Antibody mutations at an interface with ketohydroxyglutarate aldolase

A helical leucine, surrounded by four hydrophobic antibody side chains in the starting model, marks this site on ketohydroxyglutarate aldolase from Pseudonocardiaceae. The sequence shown may be one domain of the enzyme. All structures are computed, and whether a mutation strengthens, weakens or preserves binding is likewise a prediction, not a measurement.

Target: MDKVVVSVADDSLSQLTAVVAALREAGLEVDDVLEALGMVTGSIAPEALGTLKDVPGVADVERQRVLRLPPS

Starting antibody Fv: VH: EVQLVESGGGLVQPGGSLRLSCAASGFTTSIPFTHWVRQAPGKGLEWVASIRDNIGRISYADSVKGRFTISADTSKNTAYLQMNSLRAEDTAVYYCARLEVYFTVEGTVHLVYYWGQGTLVTVSS VL: DIQMTQSPSSLSASVGDRVTITCRASQSVSDKYLAWYQQKPGKAPKLLIYSASILQSGVPSRFSGSRSGTDFTLTISSLQPEDFATYYCQQLQYGMRLTFGQGTKVELK

Structure prediction before any mutation:
């Protein structure tokens, strides 16, 4: 499972709930919805990662960079 | 080490223009959120504008809409604030602040801001 | 829009005192969007607390953050001479808008 961040396109932010549902249908295990930032975080099987980019309303998909907590 | 360095402040007459820059270095996130925040002498912090570069999402405070333009150049890791039609009440120290999104191994999300040292803009006759 | 009402606007205290500063949000705000800052004259704001209660690296453990309902609280358990400063709460709201409390100036009594 890969930890990812999905960025939602500006013109799709009013439909964030629908975008989240479509991401779940594409195999994303949603961890958090960062509504103020227009981002959805979660986990996906590596072989399904490419399908997230095809979900309507998705502007970008990136892997999470895990840090212990913020660099001083 | 992460750093933000603002530049471009100075003395300008009412109605004039200035362009501020915020150069970022040492950041590891690929989805930068940059804010401009100002502080008039003896006053509190006032948000001015925000940009999510790469996606181009922009927001402005009502007090600057139509006069200020925020932009970014991802290849230079730099954000800009173009300030036109400047007024005396725009006199302030202008800070840039950059949001980093951090993830724990448990998947918890933390939002952490880093600030530059500020650049002074003085609008006076 | 969400307003942050910070209180008190100023306070006088002695070294060793327990200091409490409150920001009330006009509506519900997730902890992840709430931060506290310290600012000294001529300096940029310094992050103290993020996610409402987590100390930034290098911040002394006498600082703490907590929440009760829509009230967010910064506490300094035993005030030190270097803690005389102005404190701000900040939240991030929809549309990437930042909102700051009005500030609390902590002065030597």
């Amino acid at each position: 499972m890969d930890k990812v961040v999905v960025s939602v396109a500006d013109d799709s932010l009013s439909q964030l709930t629908a975008v989240v549902a479509a991401l779940r249908e594409a195999g994303l295990e949603v961890d958090d919805v960062l509504e103020a930032l227009g981002m959805v975080t979660g986990s996906i099987a590596p072989e399904a990662l490419g399908t997230l980019k095809d979900v309507p309303g998705v502007a970008d998909v990136e892997r999470q960079r895990v840090l212990r907590l913020p660099p001083s | 080490e992460v750093q933000l360095v603002e530049s471009g402040g100075g003395l300008v007459q009412p109605g004039g223009s200035l362009r501020l820059s915020c150069a970022a270095s040492g950041f590891t996130t690929s989805i930068p959120f940059t804010h401009w925040v100002r502080q008039a002498p003896g006053k509190g912090l006032e948000w001015v504008a925000s940009i999510r570069d790469n996606i181009g999402r922009i927001s402005y405070a009502d007090s600057v809409k139509g006069r200020f333009t925020i932009s970014a150049d991802t290849s230079k890791n730099t954000a800009y604030l173009q300030m036109n039609s400047l007024r005396a009440e725009d006199t302030a120290v202008y800070y840039c602040a950059r949001l980093e999104v951090y993830f724990t191994v448990e998947g918890t999300v933390h939002l952490v801001y880093y600030w530059g040292q500020g650049t002074l803009v003085t609008v006076s006759s | 829009d969400i307003q942050m009402t910070q209180s008190p606007s100023s306070l006088s205290a002695s070294v060793g005192d327990r200091v409490t500063i409150t920001c009330r949000a006009s509506q519900s705000v997730s902890d992840k969007y709430l931060a506290w800052y310290q600012q000294k004259p001529g300096k940029a704001p310094k992050l103290l607390i993020y996610s409402a209660s987590i100390l930034q690296s290098g911040v002394p453990s006498r600082f703490s953050g907590s929440r009760s309902g829509t009230d967010f609280t910064l506490t300094i358990s035993s005030l030190q001479p270097e803690d005389f400063a102005t404190y701000y709460c900040q939240q991030l709201q929809y549309g990437m808008r930042l909102t700051f409390g009005q500030g609390t100036k902590v002065e030597l009594k």

The prefixes H: and L: denote the antibody's heavy and light chains, each numbered sequentially. Unprefixed residues, such as that leucine, Leu37, belong to the target. Each design is made from and compared with the template, the best design so far.

(1) For H:Thr104Asp, the predicted call is better binding. Both residues only graze Val66 and Leu67 from CDR-H3, so the contacts do not explain the gain. This design becomes the template.

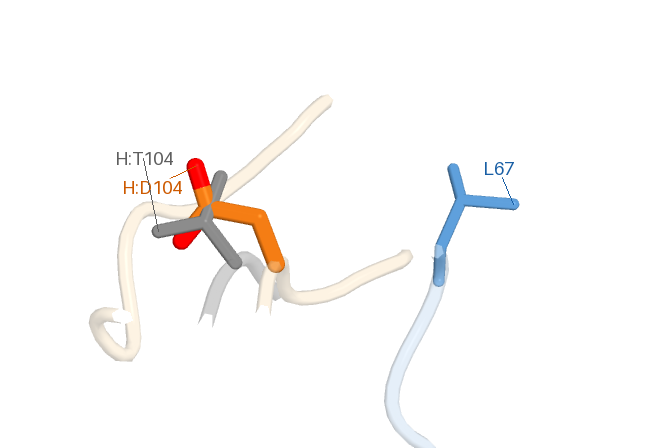
H:Thr104Asp near Leu67, with the old side chain in gray, the new one in orange and the target in blue. Dashes in these pictures mark polar contacts in a single prediction; the text counts only contacts that most of the models share.

(2) H:Arg52Tyr probably binds more tightly than the template, by prediction. In CDR-H2, tyrosine keeps the hydrogen bond to Ser7 but gives up the salt bridge to Glu62. H:Asn54 now hydrogen-bonds to Glu62, and H:Ile55 settles against Ser7 and Ala59, suggesting that the loop as a whole fits the target's strands better. The mutation joins the template.

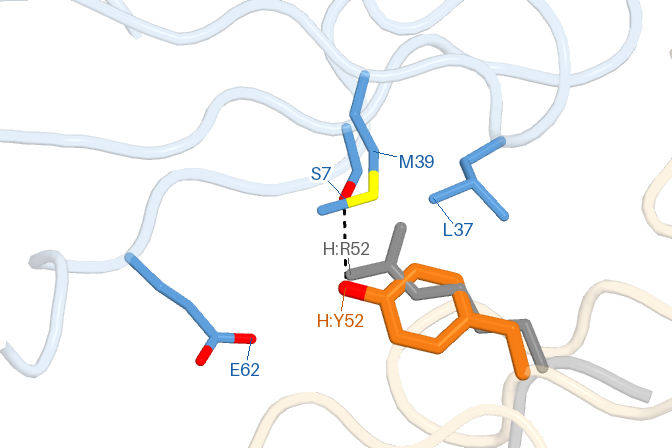
H:Arg52Tyr with Ser7, Leu37, Met39 and Glu62.

(3) H:Thr29Asn in CDR-H1 has a neutral predicted influence on binding. Threonine brushes Arg65 and Leu67, and asparagine only Arg65, so there seems little to lose. The template is unchanged.

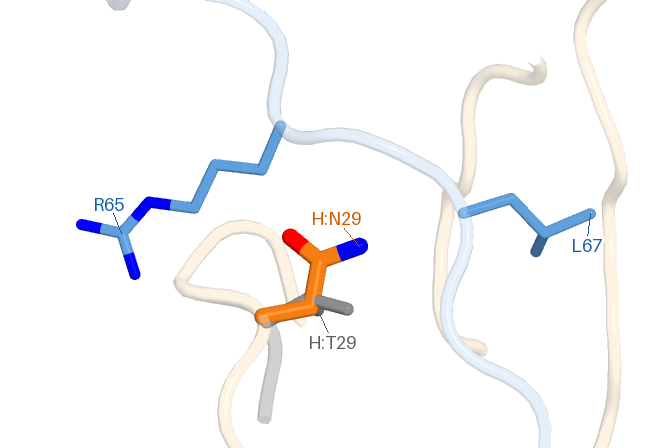
H:Thr29Asn beside Arg65 and Leu67.

(4) For H:Tyr102Ile with H:Val109Ile, the computed call is no real difference. These CDR-H3 positions keep their packing on Leu67 and Leu34 and extend it to Leu69 and Asp32, respectively, while L:Tyr33 loses a hydrogen bond to Glu35. Broader packing brings no net gain, and neither mutation is kept.

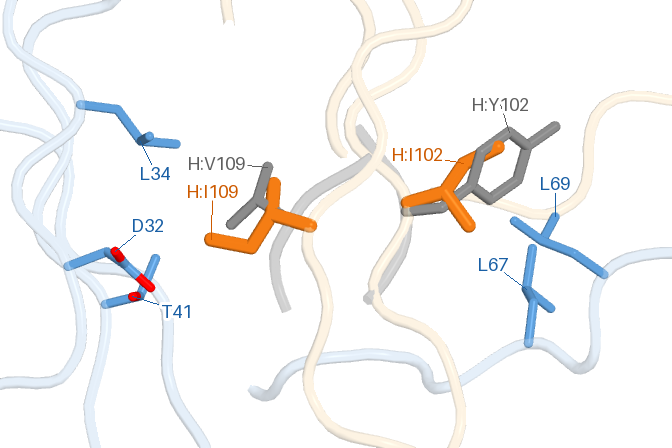
H:Tyr102Ile and H:Val109Ile with Asp32, Leu34, Thr41, Leu67 and Leu69.

(5) H:Phe33Trp is flagged as likely to bind far more loosely than the template. Tryptophan still lies against Leu37 and Met39, but H:Phe103 loses its packing on Val5 and its backbone hydrogen bond with Leu67, and H:Val105 leaves Val66. The larger CDR-H1 ring may fit only by displacing CDR-H3. Phenylalanine stays.

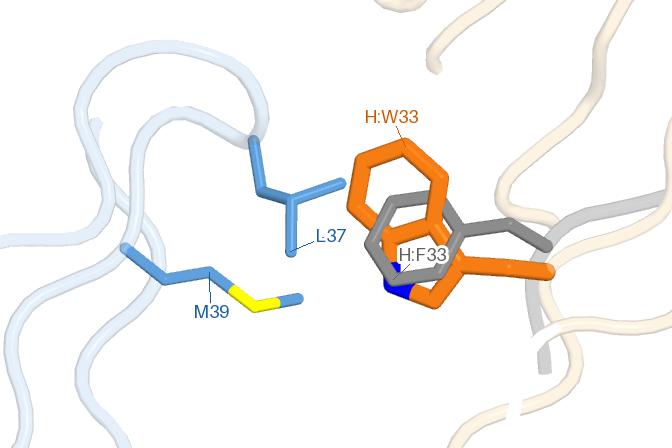
H:Phe33Trp against Leu37 and Met39.

(6) Together, H:Glu106Ser and L:Tyr94Leu are expected to have little influence on binding. Either residue at H:106 scarcely reaches Lys3. In CDR-L3, leucine gives up tyrosine's packing on Leu13 and only skims Glu35 and Ala36. Hydrogen bonds from L:Tyr33 to Glu35 and from the L:Gly95 backbone to Ala36 also disappear, at no evident net cost. The template stands.

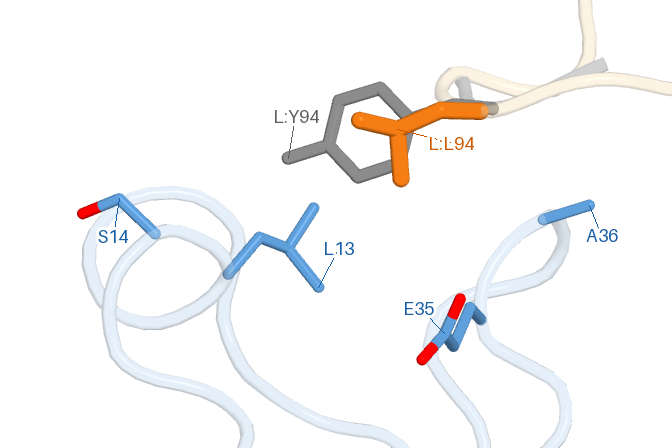
L:Tyr94Leu with Leu13, Ser14, Glu35 and Ala36.

(7) For H:Phe33Tyr with L:Ser57Arg, the predicted call is much worse binding. Tyrosine retains the contacts with Leu37 and Met39 and adds a hydrogen bond to the Leu37 backbone. In CDR-L2, where serine grazed Pro70, arginine rests on Pro71 and Ser72. However, H:Leu110's precursor is not needed to explain these new contacts, and existing ones are lost: H:His110 leaves Leu69, and L:Tyr33 and L:Met96 lose hydrogen bonds to Glu35 and Ala36. Crowding at H:33 would agree with design 5, but neither mutation is isolated. Both are discarded.

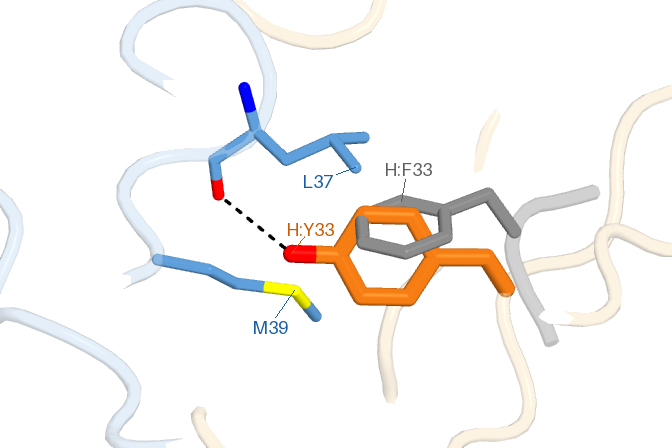
H:Phe33Tyr against Leu37 and Met39.

(8) H:Val109Pro is probably indistinguishable from the template in modelled binding. Proline takes over valine's contact with Leu34, which appears to accept various small or medium nonpolar partners. The backbone hydrogen bond between H:Phe103 and Leu67 is lost without a clear penalty. Valine is retained.

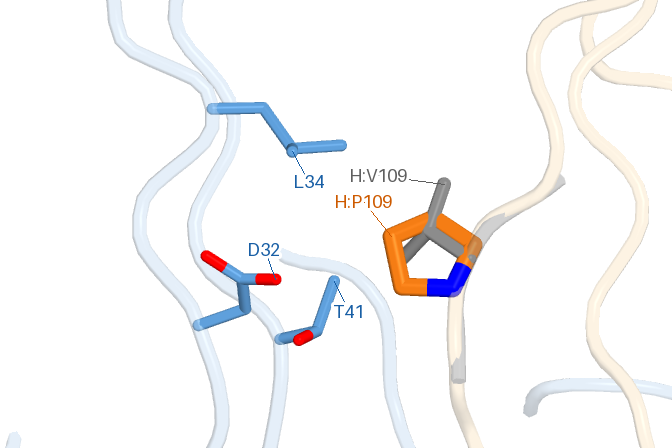
H:Val109Pro with Asp32, Leu34 and Thr41.

(9) H:Ser30Thr with L:Leu92Phe is predicted to disfavor binding strongly. Threonine keeps serine's hydrogen bond to Glu62 and adds one through its backbone. In CDR-L3, leucine sat against Ala36 and Leu37, whereas phenylalanine hardly meets Leu37. H:Tyr52 and H:Leu111 gain contacts with Met39 and Leu34, but H:Asn54, H:Ile55 and H:Val105 lose theirs with Glu62, Ser7 and Val66. A poor fit of the ring against the helix is plausible, though not isolated. Neither mutation is kept.

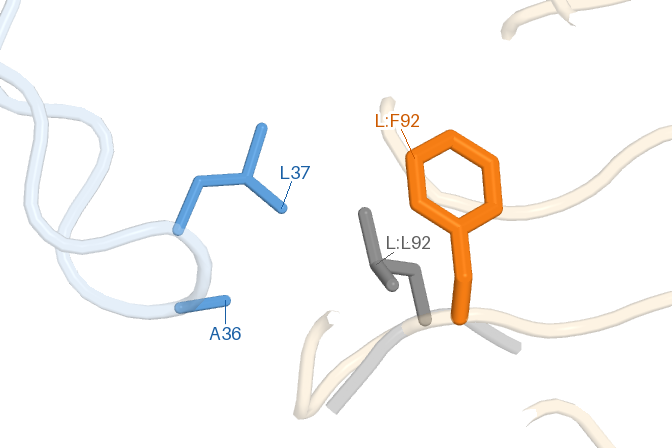
L:Leu92Phe beside Ala36 and Leu37.

(10) For H:Ser30Gln with L:Leu92Ala, the computed call is far worse binding. Glutamine lies along Glu62 and hydrogen-bonds to the Arg63 backbone instead. Alanine, presumably too short to reach Ala36 and Leu37, makes no stable contact. H:Ile55 and H:His110 lose packing on Ser7 and Leu69, and H:Arg57 its hydrogen bond to Val8. As in design 9, either position could be responsible, and the template stands.

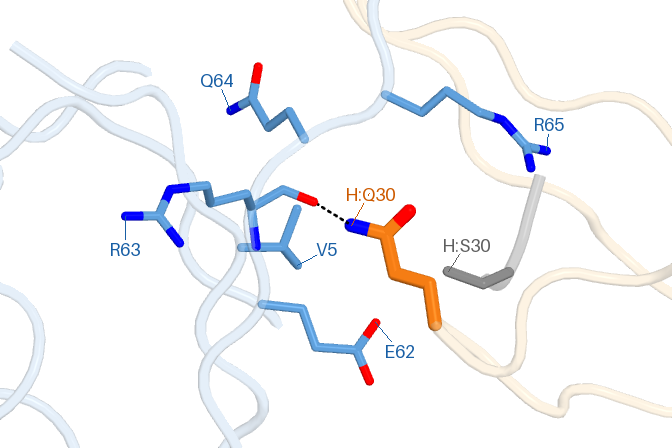
H:Ser30Gln with Val5, Glu62, Arg63, Gln64 and Arg65.

(11) H:Arg57Pro with H:Phe103Gly is flagged as much looser than the template in predicted binding. The CDR-H2 arginine forms a salt bridge with Asp10, lies against Leu13 and hydrogen-bonds to the Val8 and Leu37 backbones. The phenylalanine covers Val5, Thr41 and Gln64. The mutant cannot be placed reliably on the target, so its contacts are unknown. Removing both large side chains probably costs too much anchoring, and both are retained.

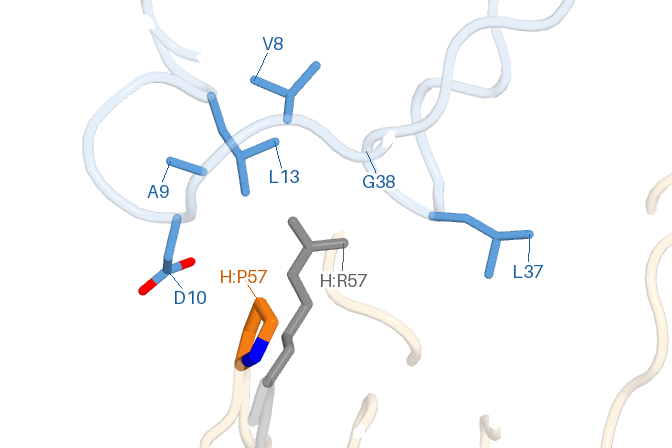
H:Arg57Pro with Val8, Ala9, Asp10, Leu13, Leu37 and Gly38.

(12) H:Arg57Glu is expected to disfavor binding. Glutamate loses arginine's salt bridge, hydrogen bonds and packing, and merely grazes Ala9. CDR-H3 contacts with Val66, Leu67 and Leu69 also lapse. An acid cannot donate hydrogen bonds to backbone carbonyls and may be repelled by Asp10, which would account for the loss. Arginine stays.

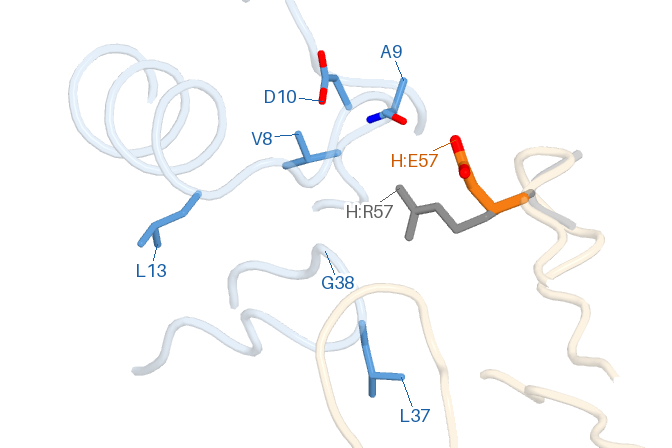
H:Arg57Glu with Val8, Ala9, Asp10, Leu13, Leu37 and Gly38.

(13) For L:Tyr94Leu alone, the predicted call is no appreciable difference. Leucine trades Leu13 for Glu35, while H:Val105, H:His110 and L:Gly95 lose contacts with Val66, Leu69 and Ala36. Read with design 6, this suggests that the tyrosine is replaceable and that H:Glu106Ser has little effect. The template is unchanged.

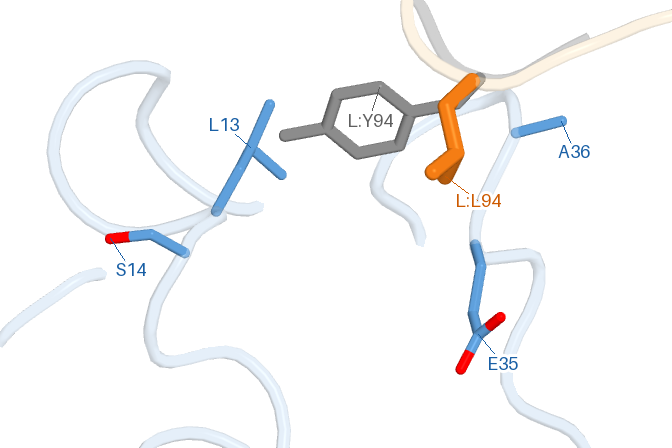
L:Tyr94Leu with Leu13, Ser14, Glu35 and Ala36.

(14) H:Thr29Ile with H:Phe33Ala probably binds far more loosely than the template, as modelled. Position H:29 goes from slight contact to a backbone hydrogen bond with Arg65, but alanine abandons Leu37 and Met39. H:Tyr52 gains contact with Met39, while CDR-H3 loses contacts with Val66, Leu67 and Leu69. Given designs 3 and 5, the missing ring is the likelier cause, though this is an inference. Both mutations are discarded.

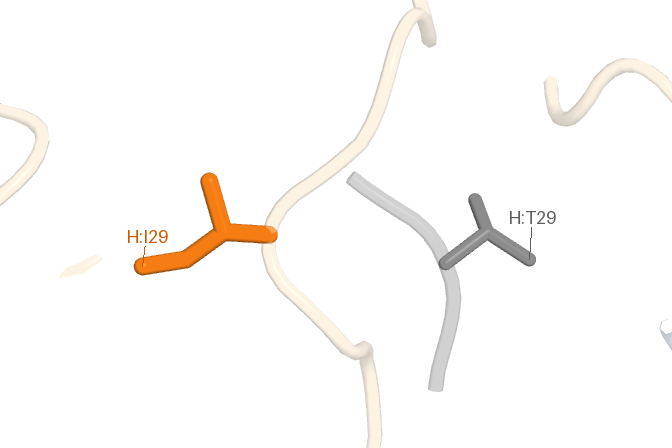
H:Thr29Ile, with the old binder laid onto the new pose and no target residue close enough to draw.

(15) H:Thr28Val in CDR-H1 has a neutral computed influence on binding. Valine rests on Leu67, which threonine only brushed, and its backbone hydrogen-bonds to Arg65, which H:Ser30 now also contacts. These additions bring no evident benefit, and threonine stays.

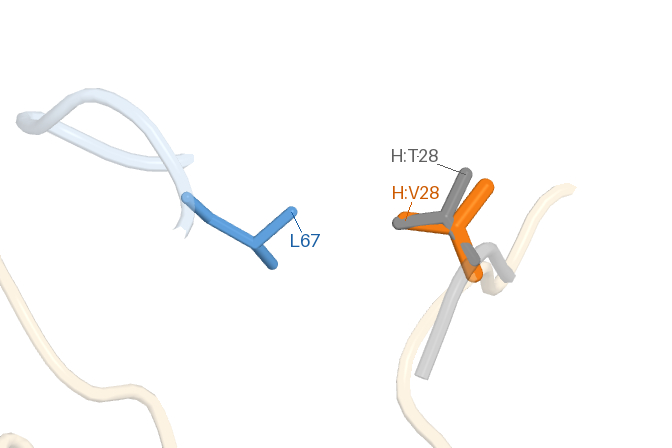
H:Thr28Val beside Leu67.

(16) For L:Tyr94Phe, the call is no difference in predicted binding. The ring still meets Leu13, so the hydroxyl appears dispensable. Elsewhere, L:Ser57 gains contact with Pro71. The template stands.

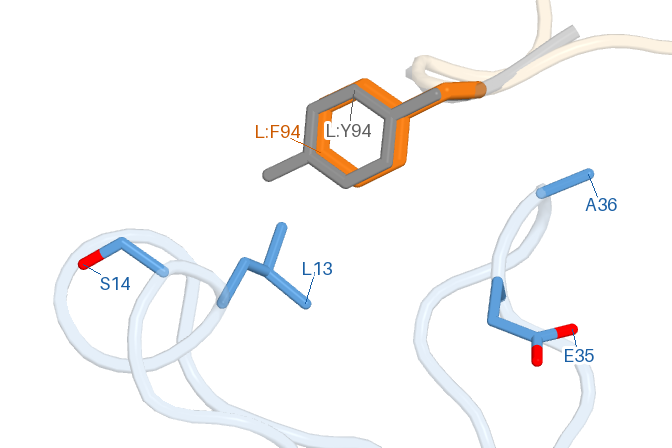
L:Tyr94Phe with Leu13, Ser14, Glu35 and Ala36.

(17) H:Asn54Lys with H:His110Leu is predicted to bind more tightly than the template. Lysine replaces the hydrogen bond to Glu62 with salt bridges to both Asp60 and Glu62. In CDR-H3, leucine keeps histidine's contact with Leu69 and adds Leu67. H:Thr28 and H:Tyr102 engage Arg65 and H:Ile31 meets Glu62, while H:Val105 leaves Val66 and L:Tyr33 loses hydrogen bonds to Glu35 and Ala36. A cation suits the acidic pair and a nonpolar side chain suits the leucines, but their contributions cannot be separated. Both are carried forward.

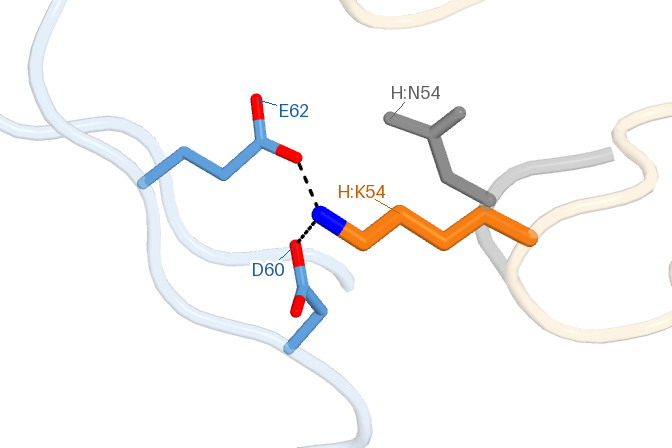
H:Asn54Lys with Asp60 and Glu62.

Design 17 is the best overall, combining H:Arg52Tyr, H:Asn54Lys, H:Thr104Asp and H:His110Leu. It has a confidently modelled interface and is predicted to bind far better than the starting antibody.

Final Fv: VH: EVQLVESGGGLVQPGGSLRLSCAASGFTTSIPFTHWVRQAPGKGLEWVASIYDKIGRISYADSVKGRFTISADTSKNTAYLQMNSLRAEDTAVYYCARLEVYFDVEGTVLLVYYWGQGTLVTVSS VL: DIQMTQSPSSLSASVGDRVTITCRASQSVSDKYLAWYQQKPGKAPKLLIYSASILQSGVPSRFSGSRSGTDFTLTISSLQPEDFATYYCQQLQYGMRLTFGQGTKVELK

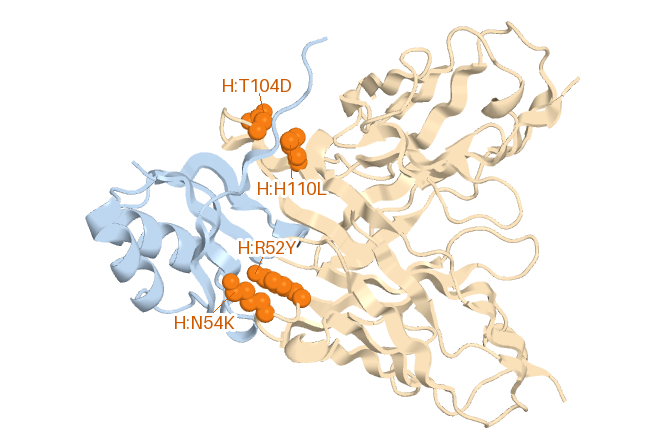
The final complex, with the target in pale blue, the antibody in pale orange and side chains that differ from the start as orange spheres.

The predictions favor a closely fitted hydrophobic surround for Leu37, formed by H:Phe33, H:Leu99, H:Leu111 and L:Leu92. Every design altering H:Phe33 or L:Leu92 fares much worse, although only H:Phe33Trp is tested alone. Nearby, the best model places H:Phe103 over Val5, Thr41 and Gln64, and H:Leu110 against Leu67 and Leu69.

On the polar side, the predictions favor H:Arg57 at Asp10 and the neighboring backbone, H:Tyr52 at Ser7 and, jointly with H:Leu110, H:Lys54 at Asp60 and Glu62. H:Asp104 is favored for reasons the contacts leave open. Positions H:28 and L:94 and the nonpolar contact at H:109 tolerate the mutations tried without gain. The models argue against an acid facing Asp10, against enlarging or shrinking the side chains at H:33 and L:92, and against assuming that an extra hydrogen bond means tighter binding.